A nanobody against an ASCH domain-containing protein

A loop tryptophan marked the binding site on the ASCH domain-containing protein from Verrucomicrobia bacterium SCN 57-15. Beside it ran a helix that mixed leucines with charged side chains, and other loops completed the surface. All structures and binding outcomes described here were computed predictions, not laboratory measurements.

Target sequence: MILSFGLAKAPALAKTKTVTRRDWSDKYASQFRPGTIHSAWTAAPYARGKFIGKIEIISIQREALVNLSKSREYAREELRKEGGLWTLPEFLKLFEELRFGHPFRVEFKWL

Starting nanobody: QVQLQESGGGLVQAGGSLRLSCAASGITGRVLFMAWYRQTPGKQRERIAIIFSTGEAGYVDSVKGRFTISRDDAKNTMYLQMNSLIPEDTAVYYCNLAQVKGRDVGEFWGRGTQVTVSS

Predicted starting complex, target first:
């Protein structure tokens, strides 16, 4: 499958981003089982995206965004893994603006 | 597609003020946020202010209380009011816009405007 990193382009290009949150259906998410390999892009190819590299899924599960508010240590580490572009209030506001309900937390490694 | 044009940069004495403008055109989707970045030579581009479609704003500590981001939706224009300028604010300032169109999220950038603060 292809994953696009339009809002996290710089940390994806630097390969420092290892977690992404996606508002996927269960059916669509089932394609991203642990151990599966996917292509990371800066945007979709038809939107003039560029290939970044291959990723392997480490874990995928639904996680409520409110969990980030329950531990400062967890939030700090998660924001770092998301690419380090956002404070916690900004991150939560971004997902509110994107109208995410109960997103999948996807952890991956770069190959 | 989306085009961003900054204006209002220039030379100003320390303690002075400037107002930057960013005119946006070609918006075809829903705007998530607009933001101001700045970059000094040899450094990475840094986001210093952000404004979401709801009007909520965020700032980095180094500009908080001195800079104000705002927008005029009727004109598709974002502003950065910069007060109490110091030489460390010298940089190229870039306008940034994020748009959602269907399932696609994209960022767009202006060409930048130079701000120079003399002591």

Numbering ran sequentially along each chain. At the start, the nanobody's Phe33, Arg47 and Ile50 gathered around that tryptophan, target Trp86. Its first two binding loops, CDR1 and CDR2, lay against the helix carrying target Lys93, Leu94, Glu97 and Leu98, while CDR3 reached target Leu7 and Tyr46.

The first mutant had histidine in place of Thr54, a CDR2 residue that rested against target Lys93 and hydrogen-bonded to it. Predicted binding was reduced relative to the starting design. Histidine bonded to target Glu97 but gave up the lysine, and its larger ring may have been a poorer fit between the two charged side chains.

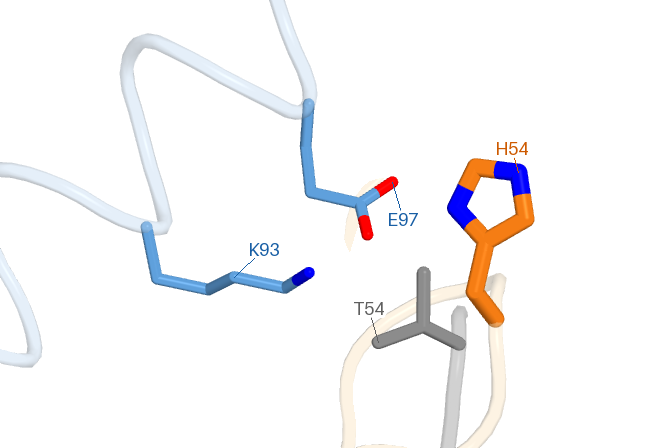
Histidine (orange) in place of Thr54 (gray), with target Lys93 and Glu97 in blue. Throughout, dashed lines are the polar contacts of just the one model drawn; the text goes by what most predictions agree on, which may be fewer bonds.

Glutamate was then tried in place of Ile50, which lay against target Trp86 from CDR2. This mutant was predicted to bind far worse, and it could not be placed reliably on the target. A likely cause was the cost of stripping water from a carboxylate where a hydrocarbon side chain had covered the indole ring.

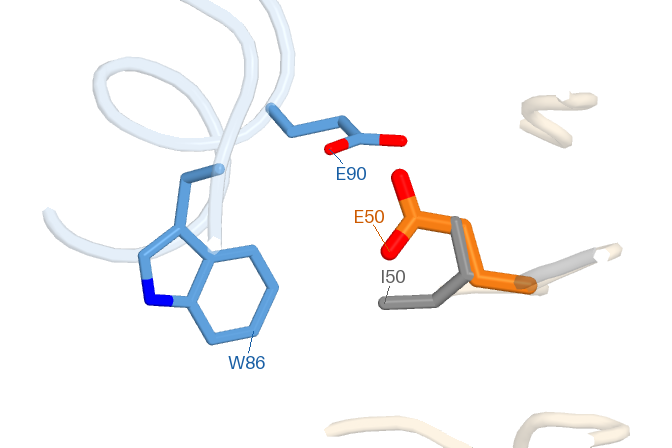
Glutamate in place of Ile50, overlaid on the earlier design's pose, with target Trp86 and Glu90.

Glycine in place of Thr54 removed the side chain that bonded to target Lys93. Predicted binding was essentially unchanged, and the starting design remained the running best. Glycine only grazed target Glu97, which suggested that the threonine's contacts had been worth little overall.

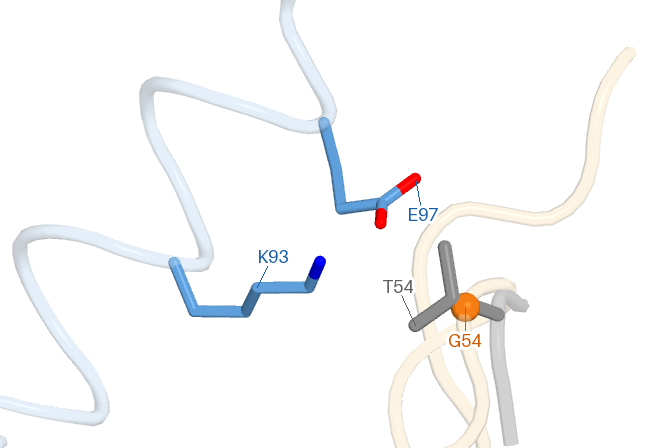
Glycine in place of Thr54, with target Lys93 and Glu97.

The next mutant combined serine in place of Thr54, the partner of target Lys93, with valine in place of Lys101, a CDR3 residue without a lasting target contact. The modelled interface improved, and this mutant became the running best. Serine hydrogen-bonded to both Lys93 and Glu97 of the target, while valine found no regular partner. A small hydroxyl side chain may have suited the space between those charges, but neither replacement was tested alone.

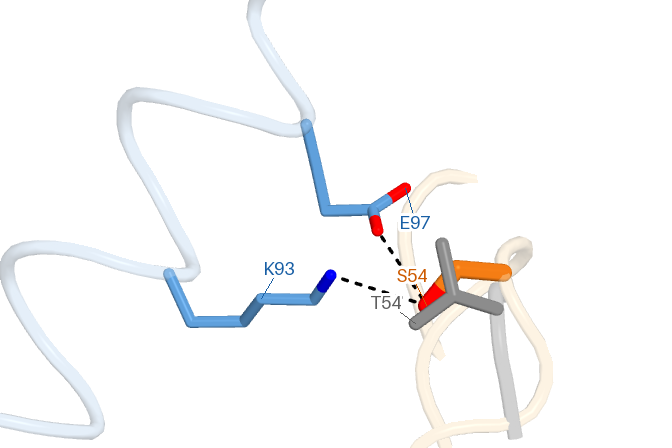
Serine in place of Thr54, with target Lys93 and Glu97.

On that background, aspartate was put in place of Gly106, which had made no consistent contact from CDR3. The replacement was expected to help and was carried forward. Aspartate settled against target Ala43, Tyr46 and Ala47, hydrogen-bonding to Tyr46 and the backbone of Ala44. Nearby, the nanobody's Asp104 gained a bond to target Ser4, and its Glu107 and Phe108 met target Leu7 and Ala47 respectively, although its Arg30 drew away from target Arg99. A short hydrogen-bond acceptor probably anchored CDR3 to a loop that glycine had left unused.

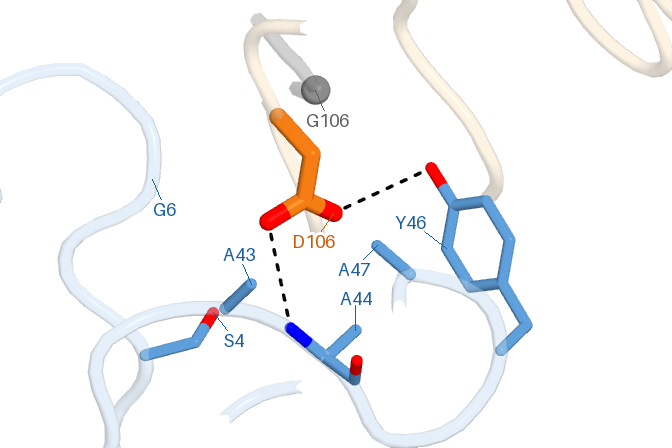
Aspartate in place of Gly106, with target Ser4, Gly6, Ala43, Ala44, Tyr46 and Ala47.

Aspartate was also tried in place of Ser54, which in the running best bonded to target Glu97. The modelled interface deteriorated. The new carboxylate formed a salt bridge with target Lys93 but sat close to Glu96 and Glu97, and their repulsion plausibly outweighed the ion pair. The nanobody's Phe52 also lost target Leu94, and its Asp106 lost target Ala43 and Ala44.

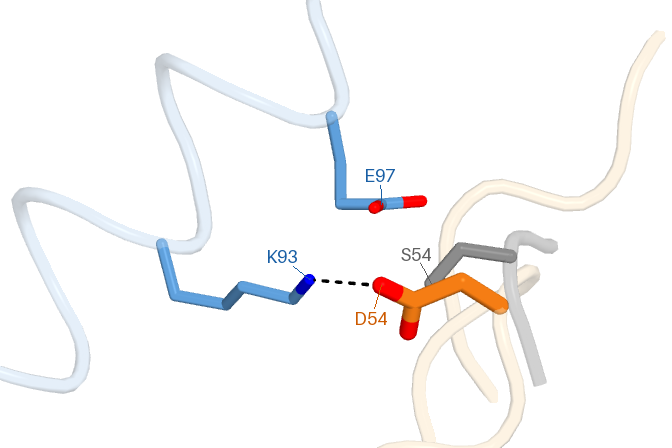
Aspartate in place of Ser54, with target Lys93 and Glu97.

Another mutant carried alanine in place of Glu107, a CDR3 residue that leaned on target Leu7 and shared a main-chain hydrogen bond with target Gly6. It was predicted to bind better and became the running best. Alanine only brushed those two residues. Elsewhere, the nanobody's Arg30 regained target Arg99, while its Asp104 lost the bond to target Ser4. The contacts did not explain the gain, though removing a charge from beside a leucine may have contributed.

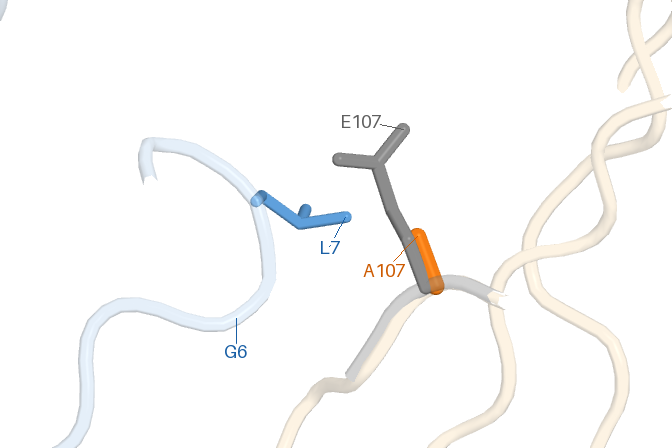
Alanine in place of Glu107, with target Gly6 and Leu7.

In CDR1, alanine was put in place of Leu32, which lay across Leu94, Glu97 and Leu98 of the target helix. This replacement was expected to hurt. The methyl group scarcely reached Glu97 and Leu98, and the nanobody's Phe52 lost target Leu94. A new backbone hydrogen bond from its Ser53 to target Glu97 apparently could not make up for the missing hydrophobic cover.

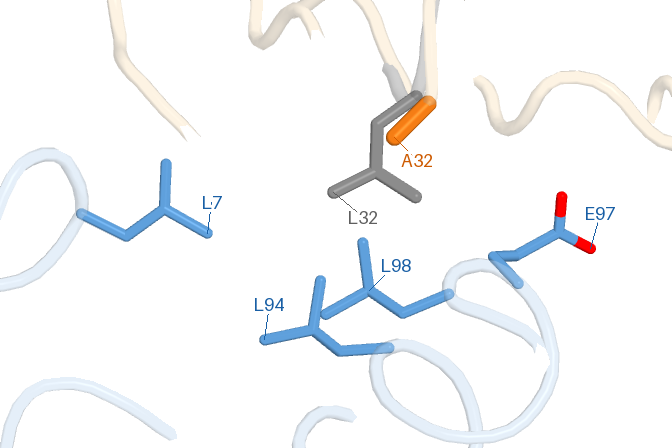
Alanine in place of Leu32, with target Leu7, Leu94, Glu97 and Leu98.

Tyrosine in place of Phe33 added a hydroxyl to the CDR1 ring that sat among target Leu7, Trp86 and Leu94. Predicted binding stayed about level, and the running best kept phenylalanine. Tyrosine touched the same residues, so the ring seemed to supply the interaction while the hydroxyl was merely tolerated.

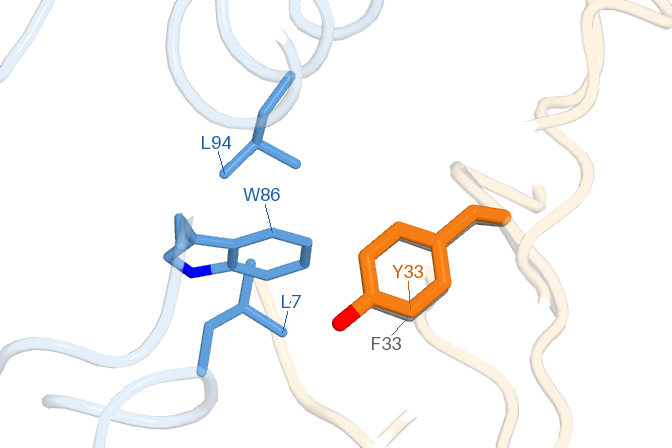
Tyrosine in place of Phe33, with target Leu7, Trp86 and Leu94.

Valine was next put in place of Arg103, which extended from CDR3 to target Tyr28. The mutant was predicted to bind worse. Valine made only glancing contact with the tyrosine, probably because it was too short to lie along an aromatic ring as arginine can.

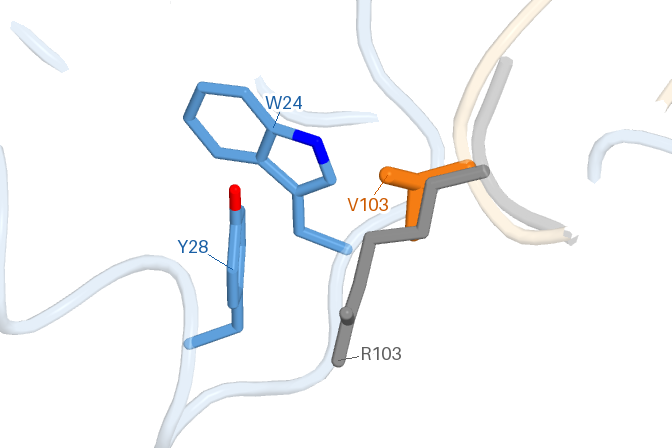
Valine in place of Arg103, with target Trp24 and Tyr28.

Four replacements then came together: asparagine in place of Arg30, arginine in place of Leu32, isoleucine in place of Ala98 and alanine in place of Asp104. In CDR1, Arg30 had bonded to the backbone of target Glu97 and lain against Arg99, and Leu32 had covered the helix leucines. In CDR3, Ala98 had grazed target Leu7, and Asp104 had touched target Ala44. Predicted binding was greatly reduced, and no dependable pose emerged. A charge introduced against the leucines was one plausible cause, but the four effects could not be separated.

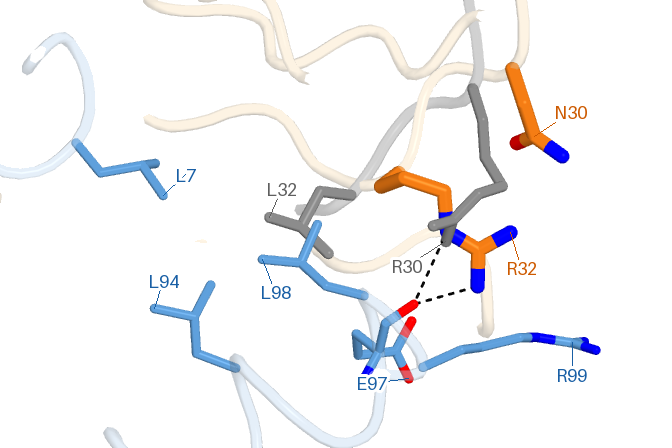
Arginine in place of Leu32 and asparagine in place of Arg30, with target Leu7, Leu94, Glu97, Leu98 and Arg99.

Histidine in place of Arg103 again changed the partner of target Tyr28. The modelled interface deteriorated. Histidine touched both Trp24 and Tyr28 of the target, and the nanobody's Asp104 regained target Ser4, but its Ser53 lost a hydrogen bond to target Glu97. Taken with the valine result, this suggested that arginine's length or positive charge mattered more than touching an additional ring.

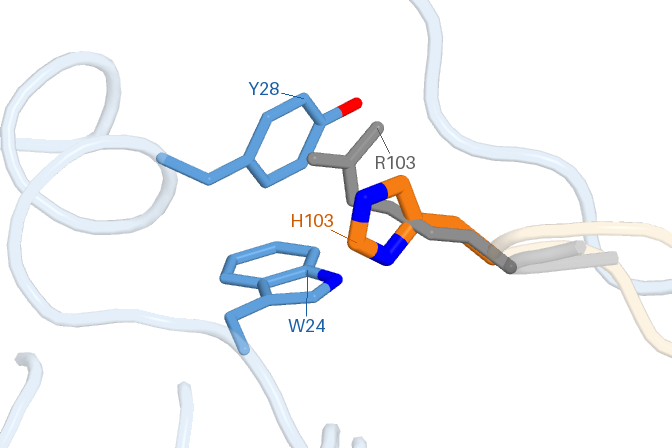
Histidine in place of Arg103, with target Trp24 and Tyr28.

One position along, glutamine was tried in place of Asp104, which rested against target Ala44. Predicted binding was reduced. Glutamine hydrogen-bonded to target Ser4 and lay against Tyr46, reasonable contacts that did not account for the loss. The shorter reach or the charge of aspartate may have suited this spot better.

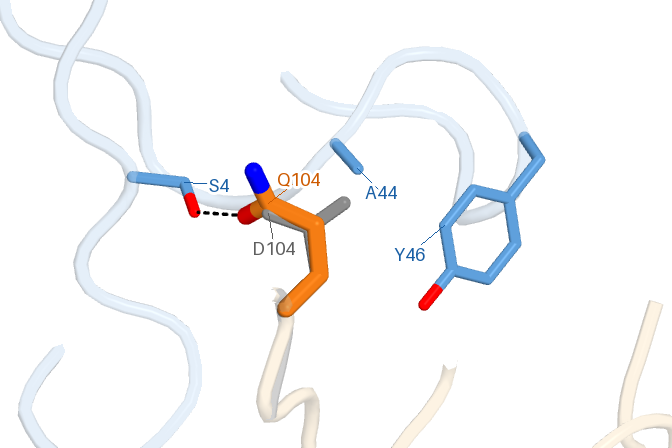
Glutamine in place of Asp104, with target Ser4, Ala44 and Tyr46.

A mutant spanning all three loops had tyrosine in place of Phe33, glycine in place of Ser53, aspartate in place of Glu56 and alanine in place of Val105. Phe33 had touched target Leu7, Trp86 and Leu94, Ser53 had bonded to target Glu97, Glu56 had formed a salt bridge with target Lys93, and Val105 had met target Leu7. Predicted binding was improved, and all four replacements entered the running best.

Tyr33 kept target Trp86 and Leu94 but not Leu7, which Ala105 still touched. Asp56 preserved the salt bridge, though close to the like charge of target Glu97. New hydrogen bonds ran from the backbones of the nanobody's Ser54 and Ala107 to target Glu97 and Gly6 respectively. Smaller side chains may have let the loops settle closer. Tyrosine alone had been neutral, and no single replacement could be credited.

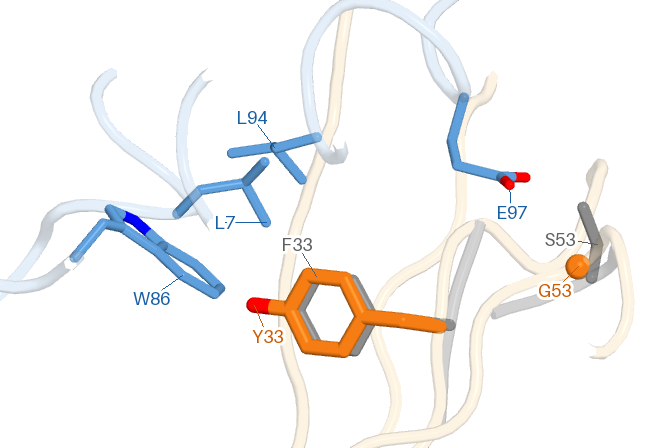
Tyrosine in place of Phe33 and glycine in place of Ser53, with target Leu7, Trp86, Leu94 and Glu97.

Leucine was then put in place of Phe52, whose ring in CDR2 spanned target Lys93, Leu94 and Glu97. The replacement was expected to hurt. Leucine retained the two charged neighbours but no longer reached Leu94. That lost hydrophobic contact probably outweighed new backbone bonds from the nanobody's Gly53 to target Glu97 and from its Ala107 to target Lys9.

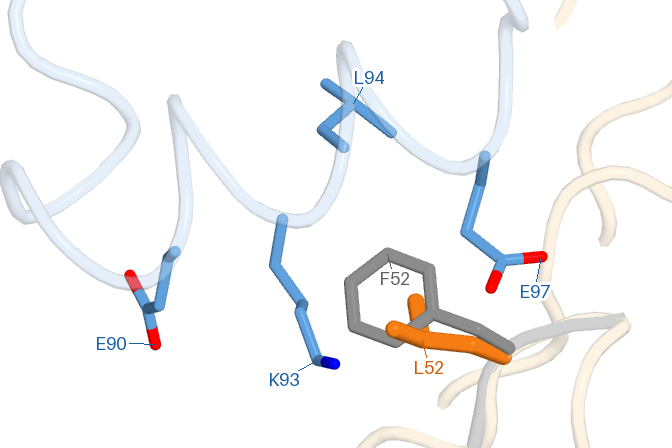
Leucine in place of Phe52, with target Glu90, Lys93, Leu94 and Glu97.

Valine in place of Phe52 set a short, branched side chain against the same stretch of helix. This mutant was predicted to bind far worse than the running best. Valine also touched target Lys93 and Glu97 while missing Leu94, and the nanobody's Asp106 lost target Ala43. The decline from phenylalanine through leucine to valine suggested that the position needed enough bulk to reach the helix's nonpolar surface.

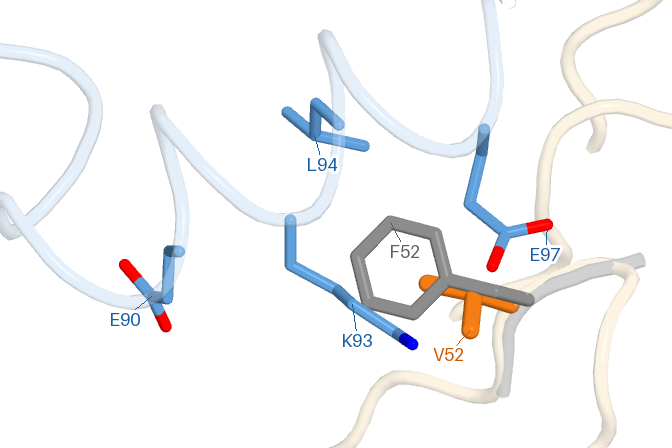
Valine in place of Phe52, with target Glu90, Lys93, Leu94 and Glu97.

A further mutant had isoleucine in place of Leu32, aspartate in place of Tyr33, glutamine in place of Val101 and lysine in place of Arg103. Leu32 had covered target Leu94, Glu97 and Leu98, and Tyr33 had met target Trp86 and Leu94. Val101 had by then come to rest on target Tyr46, and Arg103 lay against target Tyr28. The modelled interface deteriorated sharply, leaving no trustworthy pose. Trading a ring for a carboxylate beside the tryptophan was the likeliest cause, by analogy with glutamate at nanobody position 50, but that replacement was not isolated.

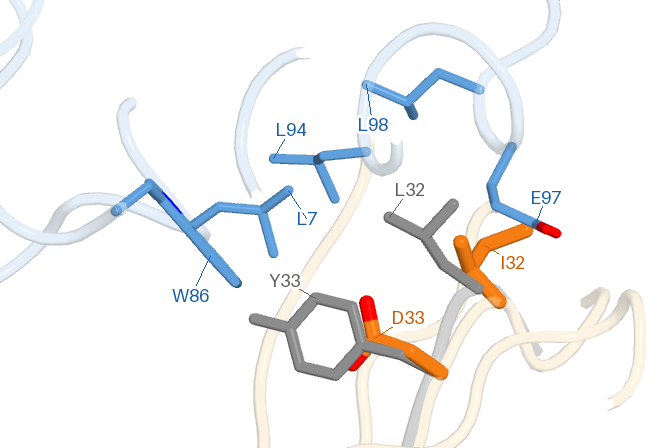
Isoleucine in place of Leu32 and aspartate in place of Tyr33, overlaid on the earlier design's pose, with target Leu7, Trp86, Leu94, Glu97 and Leu98.

The best design overall differed from the start by carrying Tyr33, Gly53, Ser54, Asp56, Val101, Ala105, Asp106 and Ala107. It was predicted to bind far better than the starting nanobody, and its interface was modelled with confidence.

Final nanobody: QVQLQESGGGLVQAGGSLRLSCAASGITGRVLYMAWYRQTPGKQRERIAIIFGSGDAGYVDSVKGRFTISRDDAKNTMYLQMNSLIPEDTAVYYCNLAQVVGRDADAFWGRGTQVTVSS

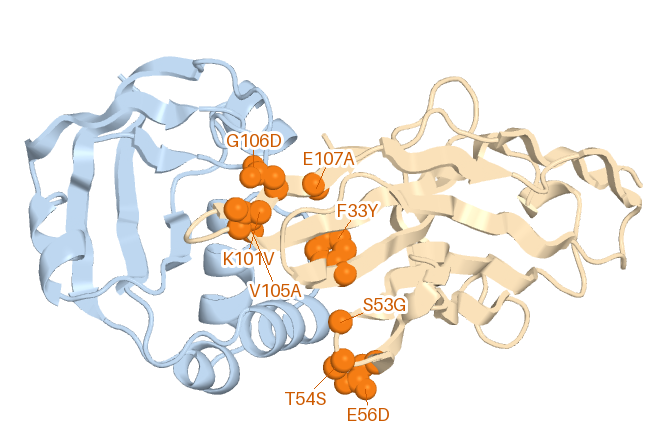
The whole final complex, with the target in pale blue, the nanobody in pale orange and the side chains that differ from the start as orange spheres.

The predictions favored a binder that covered target Trp86 and the helix leucines with substantial nonpolar side chains: leucine at 32, phenylalanine or tyrosine at 33, isoleucine at 50 and phenylalanine at 52. Around this core they favored a small, uncharged residue at 54, with serine bonding to target Glu97. An acid at 56 paired with target Lys93 and framework Arg47 with target Glu90, although neither charge was tested by removal. In CDR3 they favored aspartate at 106 against the target's Tyr46 loop, alanine at 107, and retention of Arg103 and Asp104.

The features to avoid, by the same predictions, were a carboxylate against target Trp86, smaller side chains at binder positions 32, 52 and 103, and histidine or aspartate at 54. An added hydrogen bond or salt bridge was not expected to help when it came with lost hydrophobic contact on the target helix.